User: The target is a type II toxin-antitoxin system RelE/ParE family toxin from Capnocytophaga: MHKQIIWAPKAELEYLSTLDFWIEHNKSSTYSQKIITEVEAAEKRIIQFPFSNPVVYQTSQKEIRRVIILYNFSLFYEIFPDRIEIVFFFDNRDNPEKLIF

The starting design is a 75-residue minibinder: SLLAKLSKSLKKYNRKQAKYIVRLYMILQEGGEEAEEEIEEVEEEVEEEDFTDEERAALREAIREALRELRRRRQ

The two are predicted to dock like this:
């Protein structure tokens, strides 16, 4: 039973940086609000159906799943007995070498 | 621009706080007849959230600044 989502510090920083970027780029907060709304919706879906999203990275010790948000962003998460951890928030157009699990 | 300066401040908040900052920003950006009531709704939601005292104080300051800005525009 996974009752809470916890964000890794680097995922939270990347998320906040993305919100800042789009406010500055668009000179408007509208798109960043949409990102917030869709991330919250994705978090609810992850809690309800944690195993429904594809595994995109796996070792003997770690299994990372991904959900795509607004076609352009990804949440990467890991499931633990007591929590779900968001390990990355990522702009899909950015350099994928930044994804270090 | 003013928007650019405000956007750079989200990193000083955590994720839960930032959604309220962005919502305050949207209210100010649109500036409709109900803007003050919408800010009051943000204030009520912030008081109901499970924030630390420090987290809540930072949001109260942002709310106060939003009301100040709104009232400045109406003069």
């Amino acid at each position: 039973m996974h009752k809470q989502i916890i964000w890794a510090p680097k995922a939270e920083l990347e998320y906040l940086s993305t919100l800042d970027f789009w406010i500055e780029h668009n000179k408007s907060s509208t798109y960043s609000q949409k990102i917030i709304t869709e991330v919250e919706a994705a978090e609810k879906r992850i809690i309800q159906f944690p195993f429904s999203n594809p595994v995109v990275y796996q070792t003997s010790q770690k299994e990372i799943r991904r959900v795509i948000i607004l076609y352009n962003f990804s949440l990467f998460y890991e499931i633990f007995p007591d929590r779900i951890e968001i390990v990355f928030f990522f702009d899909n157009r950015d350099n994928p070498e930044k994804l270090i699990f | 621009s003013l928007l650019a300066k405000l956007s750079k401040s989200l990193k000083k908040y955590n994720r839960k706080q930032a959604k309220y900052i962005v919502r305050l920003y949207m209210i100010l950006q649109e500036g409709g007849e109900e803007a003050e009531e919408e800010i009051e709704e943000v204030e009520e939601e912030v008081e109901e959230e499970d924030f630390t005292d420090e987290e809540r104080a930072a949001l109260r300051e942002a709310i106060r600044e939003a009301l100040r800005e709104l009232r400045r525009r109406r003069q």

Where do they meet?

Advisor: A binder loop and the second helix cover a mostly helical site. There the target offers nonpolar W7, Y15, L19, I23 and I36, acidic E12, D20, E40 and E43, and polar S28, S29 and Q33. All structures here are computed, so every binding effect is a prediction, not a measurement.

User: Binder loop residue Y13 only grazes target L16. Is predicted binding diminished in the Y13V mutant?

Advisor: Yes, greatly diminished, and no reliable bound arrangement emerges. So faint a contact does not explain the loss; perhaps tyrosine supports the loop's own shape. The starting design remains the baseline.

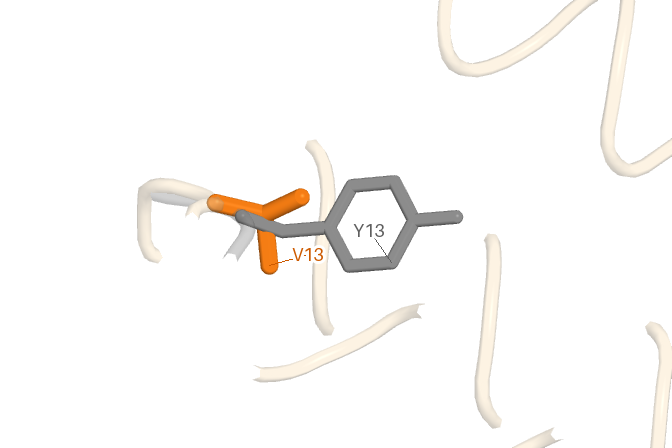
Y13V is laid onto the baseline pose, old side chain gray and new orange, with target residues, blue elsewhere, too distant to appear. Only one of the repeated predictions is pictured each time, with dashes for its possible hydrogen bonds; the text goes by what most predictions agree on, which may be fewer bonds.

User: Binder L10, in that loop, rests against target L19 and D20. Does L10F bring stronger predicted binding than the baseline?

Advisor: No, it weakens sharply, and the binder cannot be placed with confidence. The ring may be too bulky for the space leucine fills.

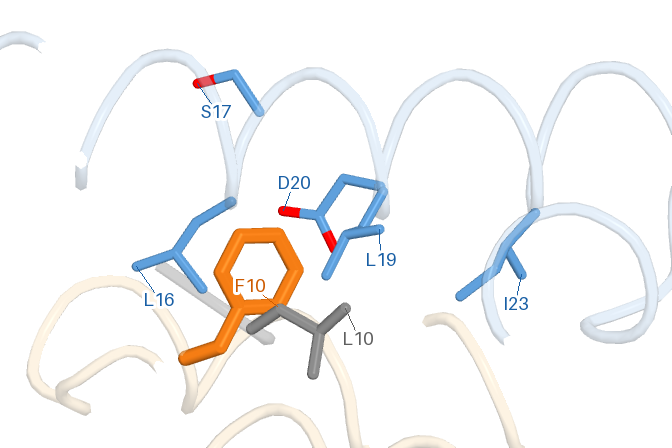
L10F is overlaid on the baseline pose beside target L16, L19, D20 and I23.

User: How does L10Y, replacing that same leucine against target L19 and D20, look for binding?

Advisor: Poor; predicted binding deteriorates severely, again without a dependable pose. Both aromatic replacements fail, suggesting that this spot needs leucine's size and shape.

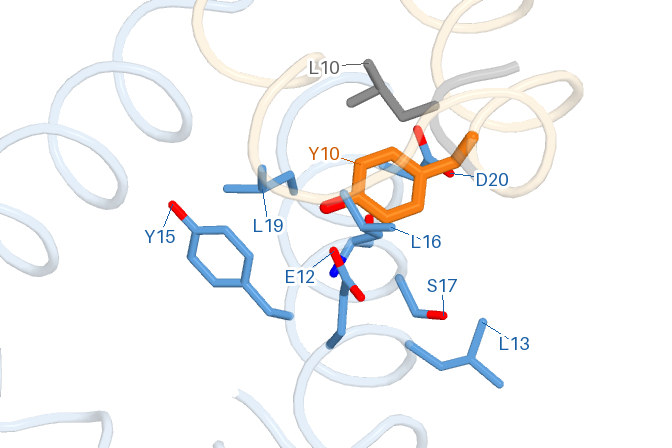
L10Y is overlaid on the baseline pose near target Y15, L16, L19 and D20.

User: Binder R15, in the second helix, lies against target W7, E12 and Y15, hydrogen-bonds through its backbone to E12 and forms a salt bridge with E43. Comment on whether R15H favours binding.

Advisor: It is predicted to disfavour binding. Histidine keeps the packing and backbone bond and adds a hydrogen bond to target E12, but the salt bridge disappears. Elsewhere, hydrogen bonds form to target D20 and K27, while some packing on I23 and S29 is lost. Arginine's reach and charge probably matter beside this acidic patch.

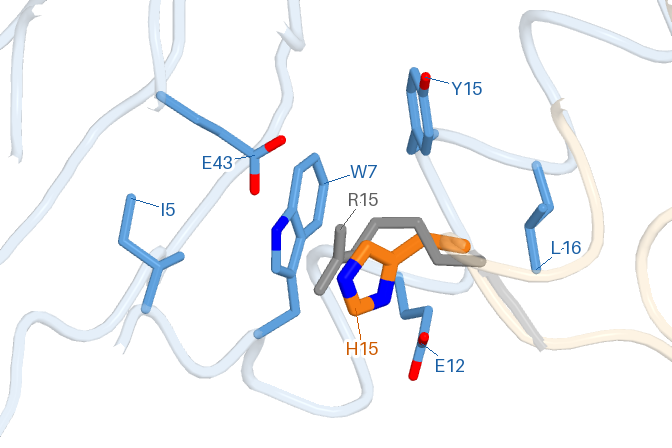
R15H is shown with target W7, E12, Y15 and E43.

User: Binder loop residue N14 lightly brushes target E12 and L16. Statement: N14F would impair recognition. True?

Advisor: True, predicted recognition is badly impaired, with no trustworthy pose. Those light contacts offer little explanation, though the loop may not accommodate a large ring here.

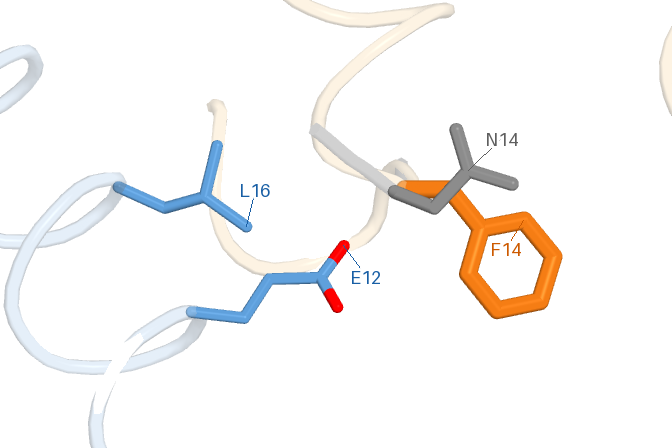
N14F appears beside target E12 and L16.

User: Is predicted binding diminished when that asparagine, at the edge of target E12 and L16, changes in N14H?

Advisor: Yes, diminished. Histidine makes no lasting target contact, and the binder shifts. Binder K19 loses its salt bridge to target E40, while binder S7 and Y25 leave target I23 and S29, respectively. Position 14 may therefore influence how the whole binder sits.

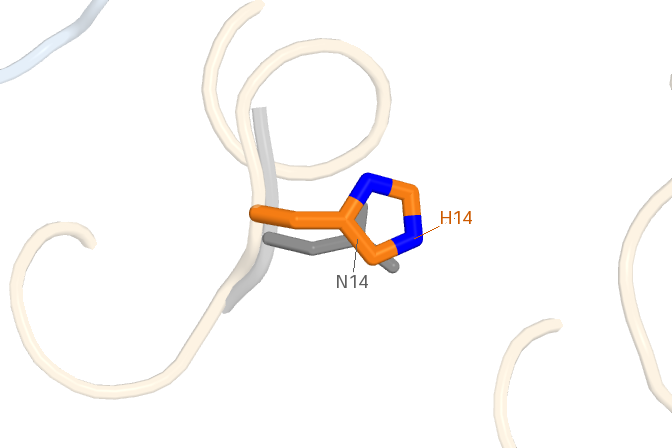
N14H is shown with the old binder laid onto the new pose and no target residue near enough to draw.

User: Back to binder R15, with its packing on target W7, E12 and Y15 and its bridge to E43. Does R15F give stronger predicted binding?

Advisor: No, it weakens greatly, leaving no convincing pose. Phenylalanine offers neither charge nor side-chain hydrogen bonds to the nearby acids, which may be why it fares worse than histidine.

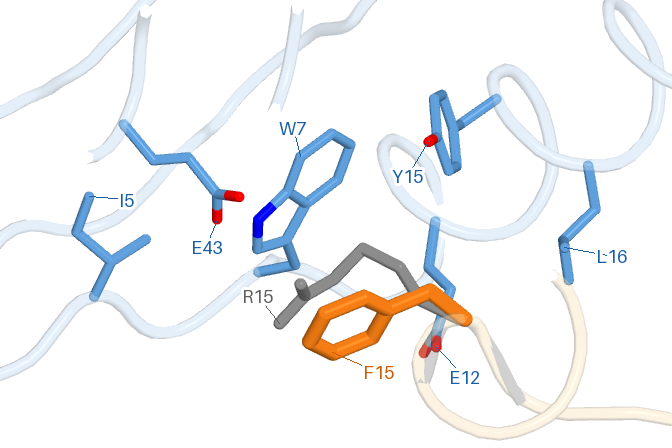
R15F is overlaid on the baseline pose among target W7, E12, Y15 and E43.

User: Binder V22, in the second helix, nestles against target Q33 and I36. How does V22I look?

Advisor: Poor; modelled binding deteriorates. Isoleucine keeps target I36 and reaches L19 and I23, but leaves Q33. Binder S7 also loses target I23, and binder Q29 its hydrogen bond to target S28. The extra bulk seems to unsettle neighbouring contacts.

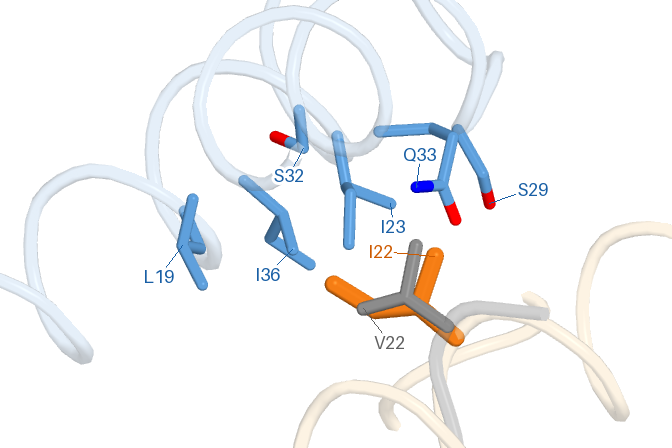
V22I is shown with target L19, I23, Q33 and I36.

User: Binder loop residue K11 leans on target L13 and S17. Comment on whether K11Y favours binding.

Advisor: It disfavours binding in the prediction. Tyrosine merely skims target L13 and D20. A flexible, positive side chain probably suits this acidic neighbourhood better than a rigid ring.

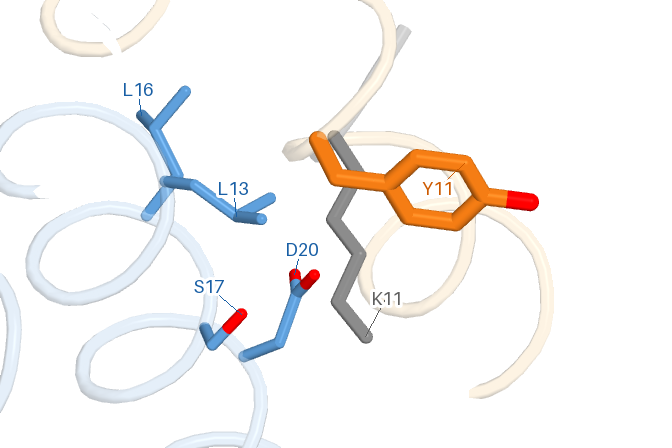
K11Y appears with target L13, L16, S17 and D20.

User: Binder Y25, in the second helix, sits against target I23 and S29. Statement: Y25F would impair recognition. True?

Advisor: Not true; predicted recognition stays about steady. Phenylalanine keeps the same contacts, suggesting that the ring does the work and the hydroxyl is dispensable. The mutation is not carried forward.

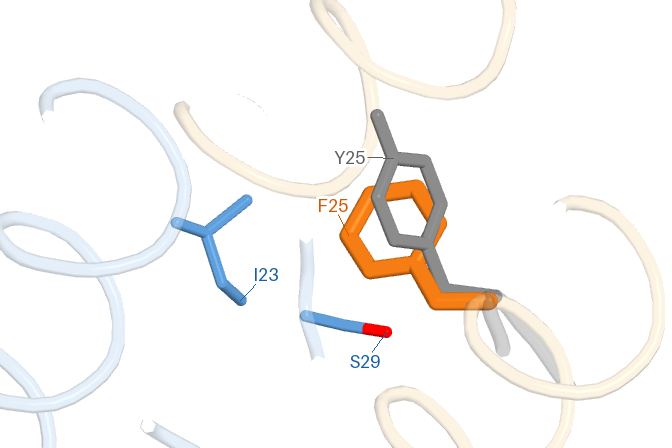
Y25F appears beside target I23 and S29.

User: Binder loop residue S9 scarcely reaches target D20. Is predicted binding diminished in the S9P mutant?

Advisor: No; it is greatly enhanced, and this becomes the baseline. Proline itself still only grazes target D20, but the backbone of binder K11 now hydrogen-bonds to that aspartate. K11 gives up target L13 and S17, and binder S7 leaves target I23. Proline restricts backbone rotation, so it plausibly holds the loop in a shape suited to the new bond.

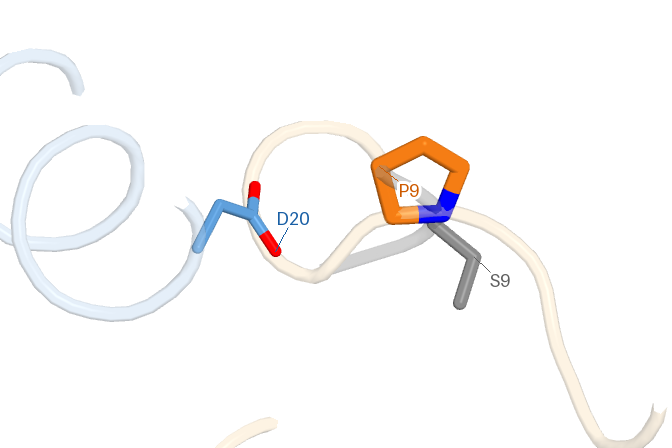
S9P is shown beside target D20.

User: Binder K11 now rests on target L16, with its backbone bonded to target D20. Does K11E bring stronger predicted binding than this baseline?

Advisor: No, it weakens sharply. Glutamate keeps the backbone bond and hydrogen-bonds to target S17, but puts negative charge close to target D20. Repulsion likely outweighs the added bond.

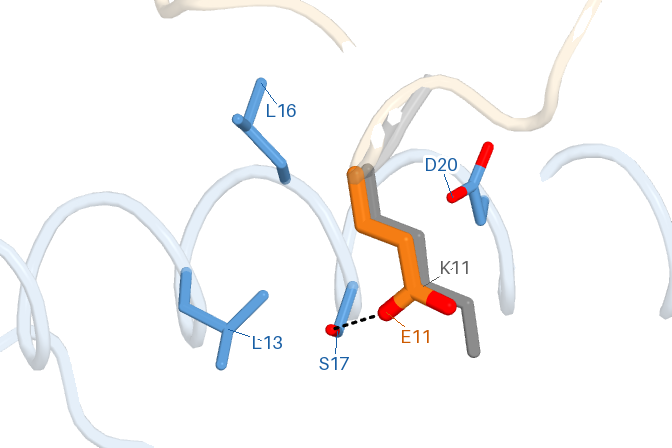
K11E is shown among target L13, L16, S17 and D20.

User: Binder N14 still just brushes target E12 and L16. How does N14T look?

Advisor: Unremarkable, with predicted binding essentially unchanged, so asparagine stays. Threonine makes the same faint contacts. Set beside phenylalanine and histidine, it suggests that this position prefers small polar side chains to rings.

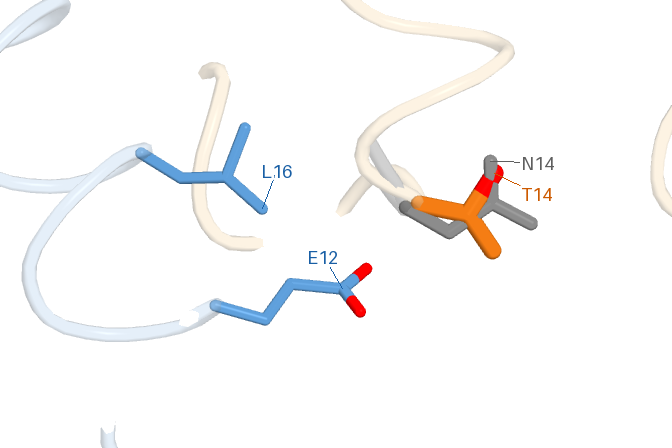
N14T appears with target E12 and L16.

User: Binder L3, in the first helix, hardly meets target I23 and S28. Comment on whether L3M favours or disfavours binding.

Advisor: It is predicted to do neither, and leucine stays. Methionine settles against target I23, while binder Q29 loses a hydrogen bond to target S29. The changes may cancel.

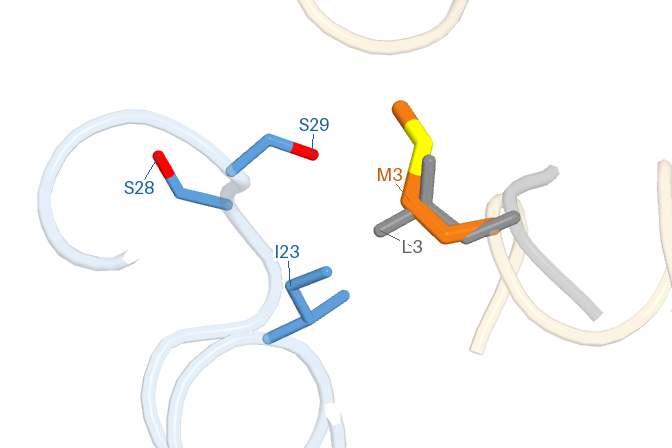
L3M is shown near target I23, S28 and S29.

User: Take binder K11 again, lying on target L16 and backbone-bonded to target D20. Statement: K11D would impair recognition. True?

Advisor: True, modelled recognition is severely impaired. Aspartate contacts target L13 instead, the backbone bond disappears, and binder M26 loses its packing on target T30. Both acids do badly here, consistent with repulsion from target D20, although the earlier tyrosine result suggests that avoiding negative charge is not enough.

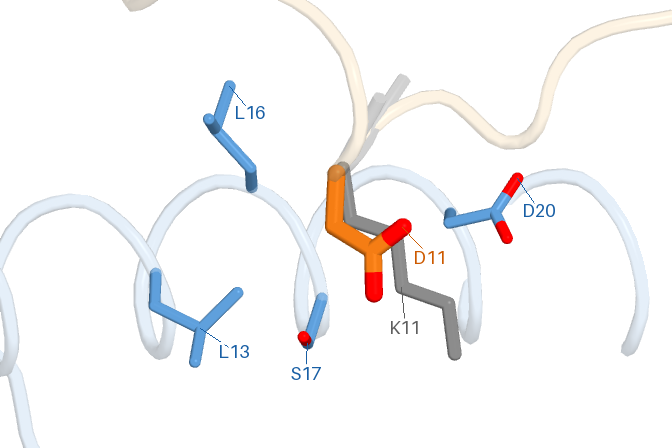
K11D appears among target L13, L16, S17 and D20.

User: Binder Q29, in the second helix, lies against target S28 and hydrogen-bonds to target S28 and S29, including the latter's backbone. Is predicted binding diminished in Q29E?

Advisor: No; it is enhanced, and Q29E joins S9P in the baseline. Glutamate packs against both serines and keeps the bonds to target S29, though not to S28. A charged carboxylate may accept those hydrogen bonds more strongly than an amide.

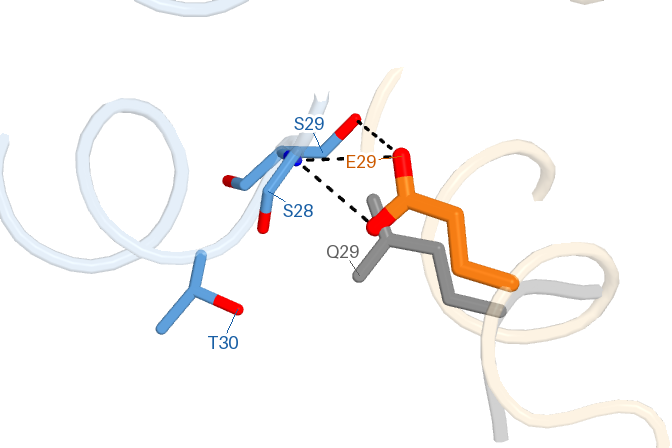
Q29E is shown with target S28, S29 and T30.

User: Binder P9 has only a glancing contact with target D20. Does P9Q bring stronger predicted binding?

Advisor: No, it weakens. Glutamine touches target D20 just as lightly, while binder K11 returns to target L13 and S17, as with serine at position 9. This supports the idea that proline acts through loop shape, and proline stays.

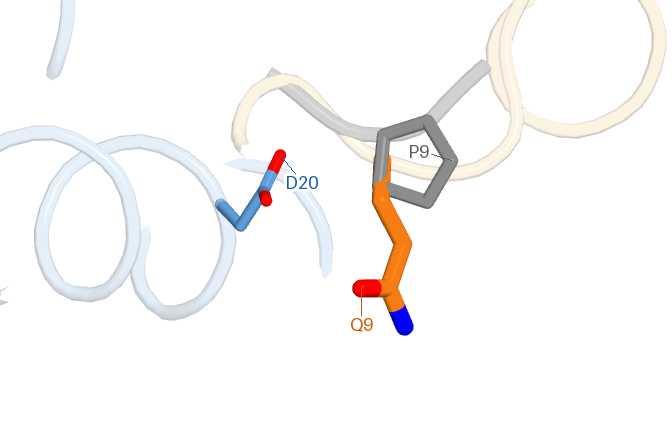
P9Q appears beside target D20.

User: Which design is best overall?

Advisor: The S9P/Q29E mutant, with a confidently modelled interface and far better predicted binding than the start: SLLAKLSKPLKKYNRKQAKYIVRLYMILEEGGEEAEEEIEEVEEEVEEEDFTDEERAALREAIREALRELRRRRQ

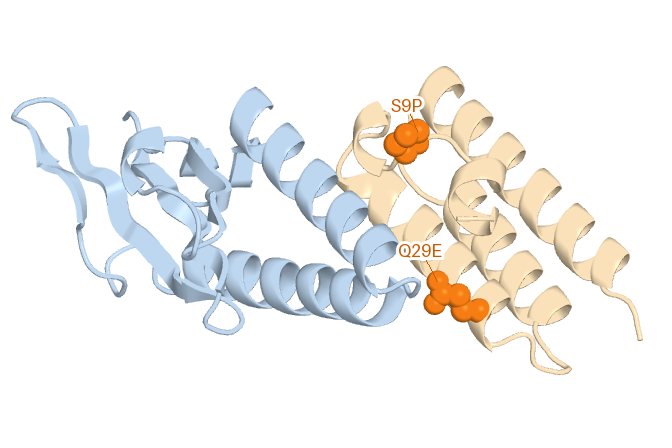
The final complex shows the target in pale blue and the binder in pale orange, with the S9P/Q29E side chains as orange spheres.

User: What does this target want from a binder?

Advisor: The predictions favour a loop with proline at 9, leucine at 10 against target L19 and D20, and lysine at 11 against target L16, with the backbones of 10 and 11 bonded to target D20.

Along the second helix, they favour long, positive side chains: binder R15 lies on target W7 and Y15 and pairs with target E43, while binder K19, never varied, pairs with target E40. Nonpolar packing comes from a compact valine at 22 against target Q33 and I36, an aromatic ring at 25 against target I23, and binder M26, also unvaried, across target S29, T30 and Q33. Glutamate at 29 suits the target's serines.

In the binder, they disfavour rings at 10, 11, 14 and 15, acids at 11, isoleucine at 22, valine in place of Y13, and giving up P9. Even loop residues that hardly meet the target deserve care, probably because they position those that do.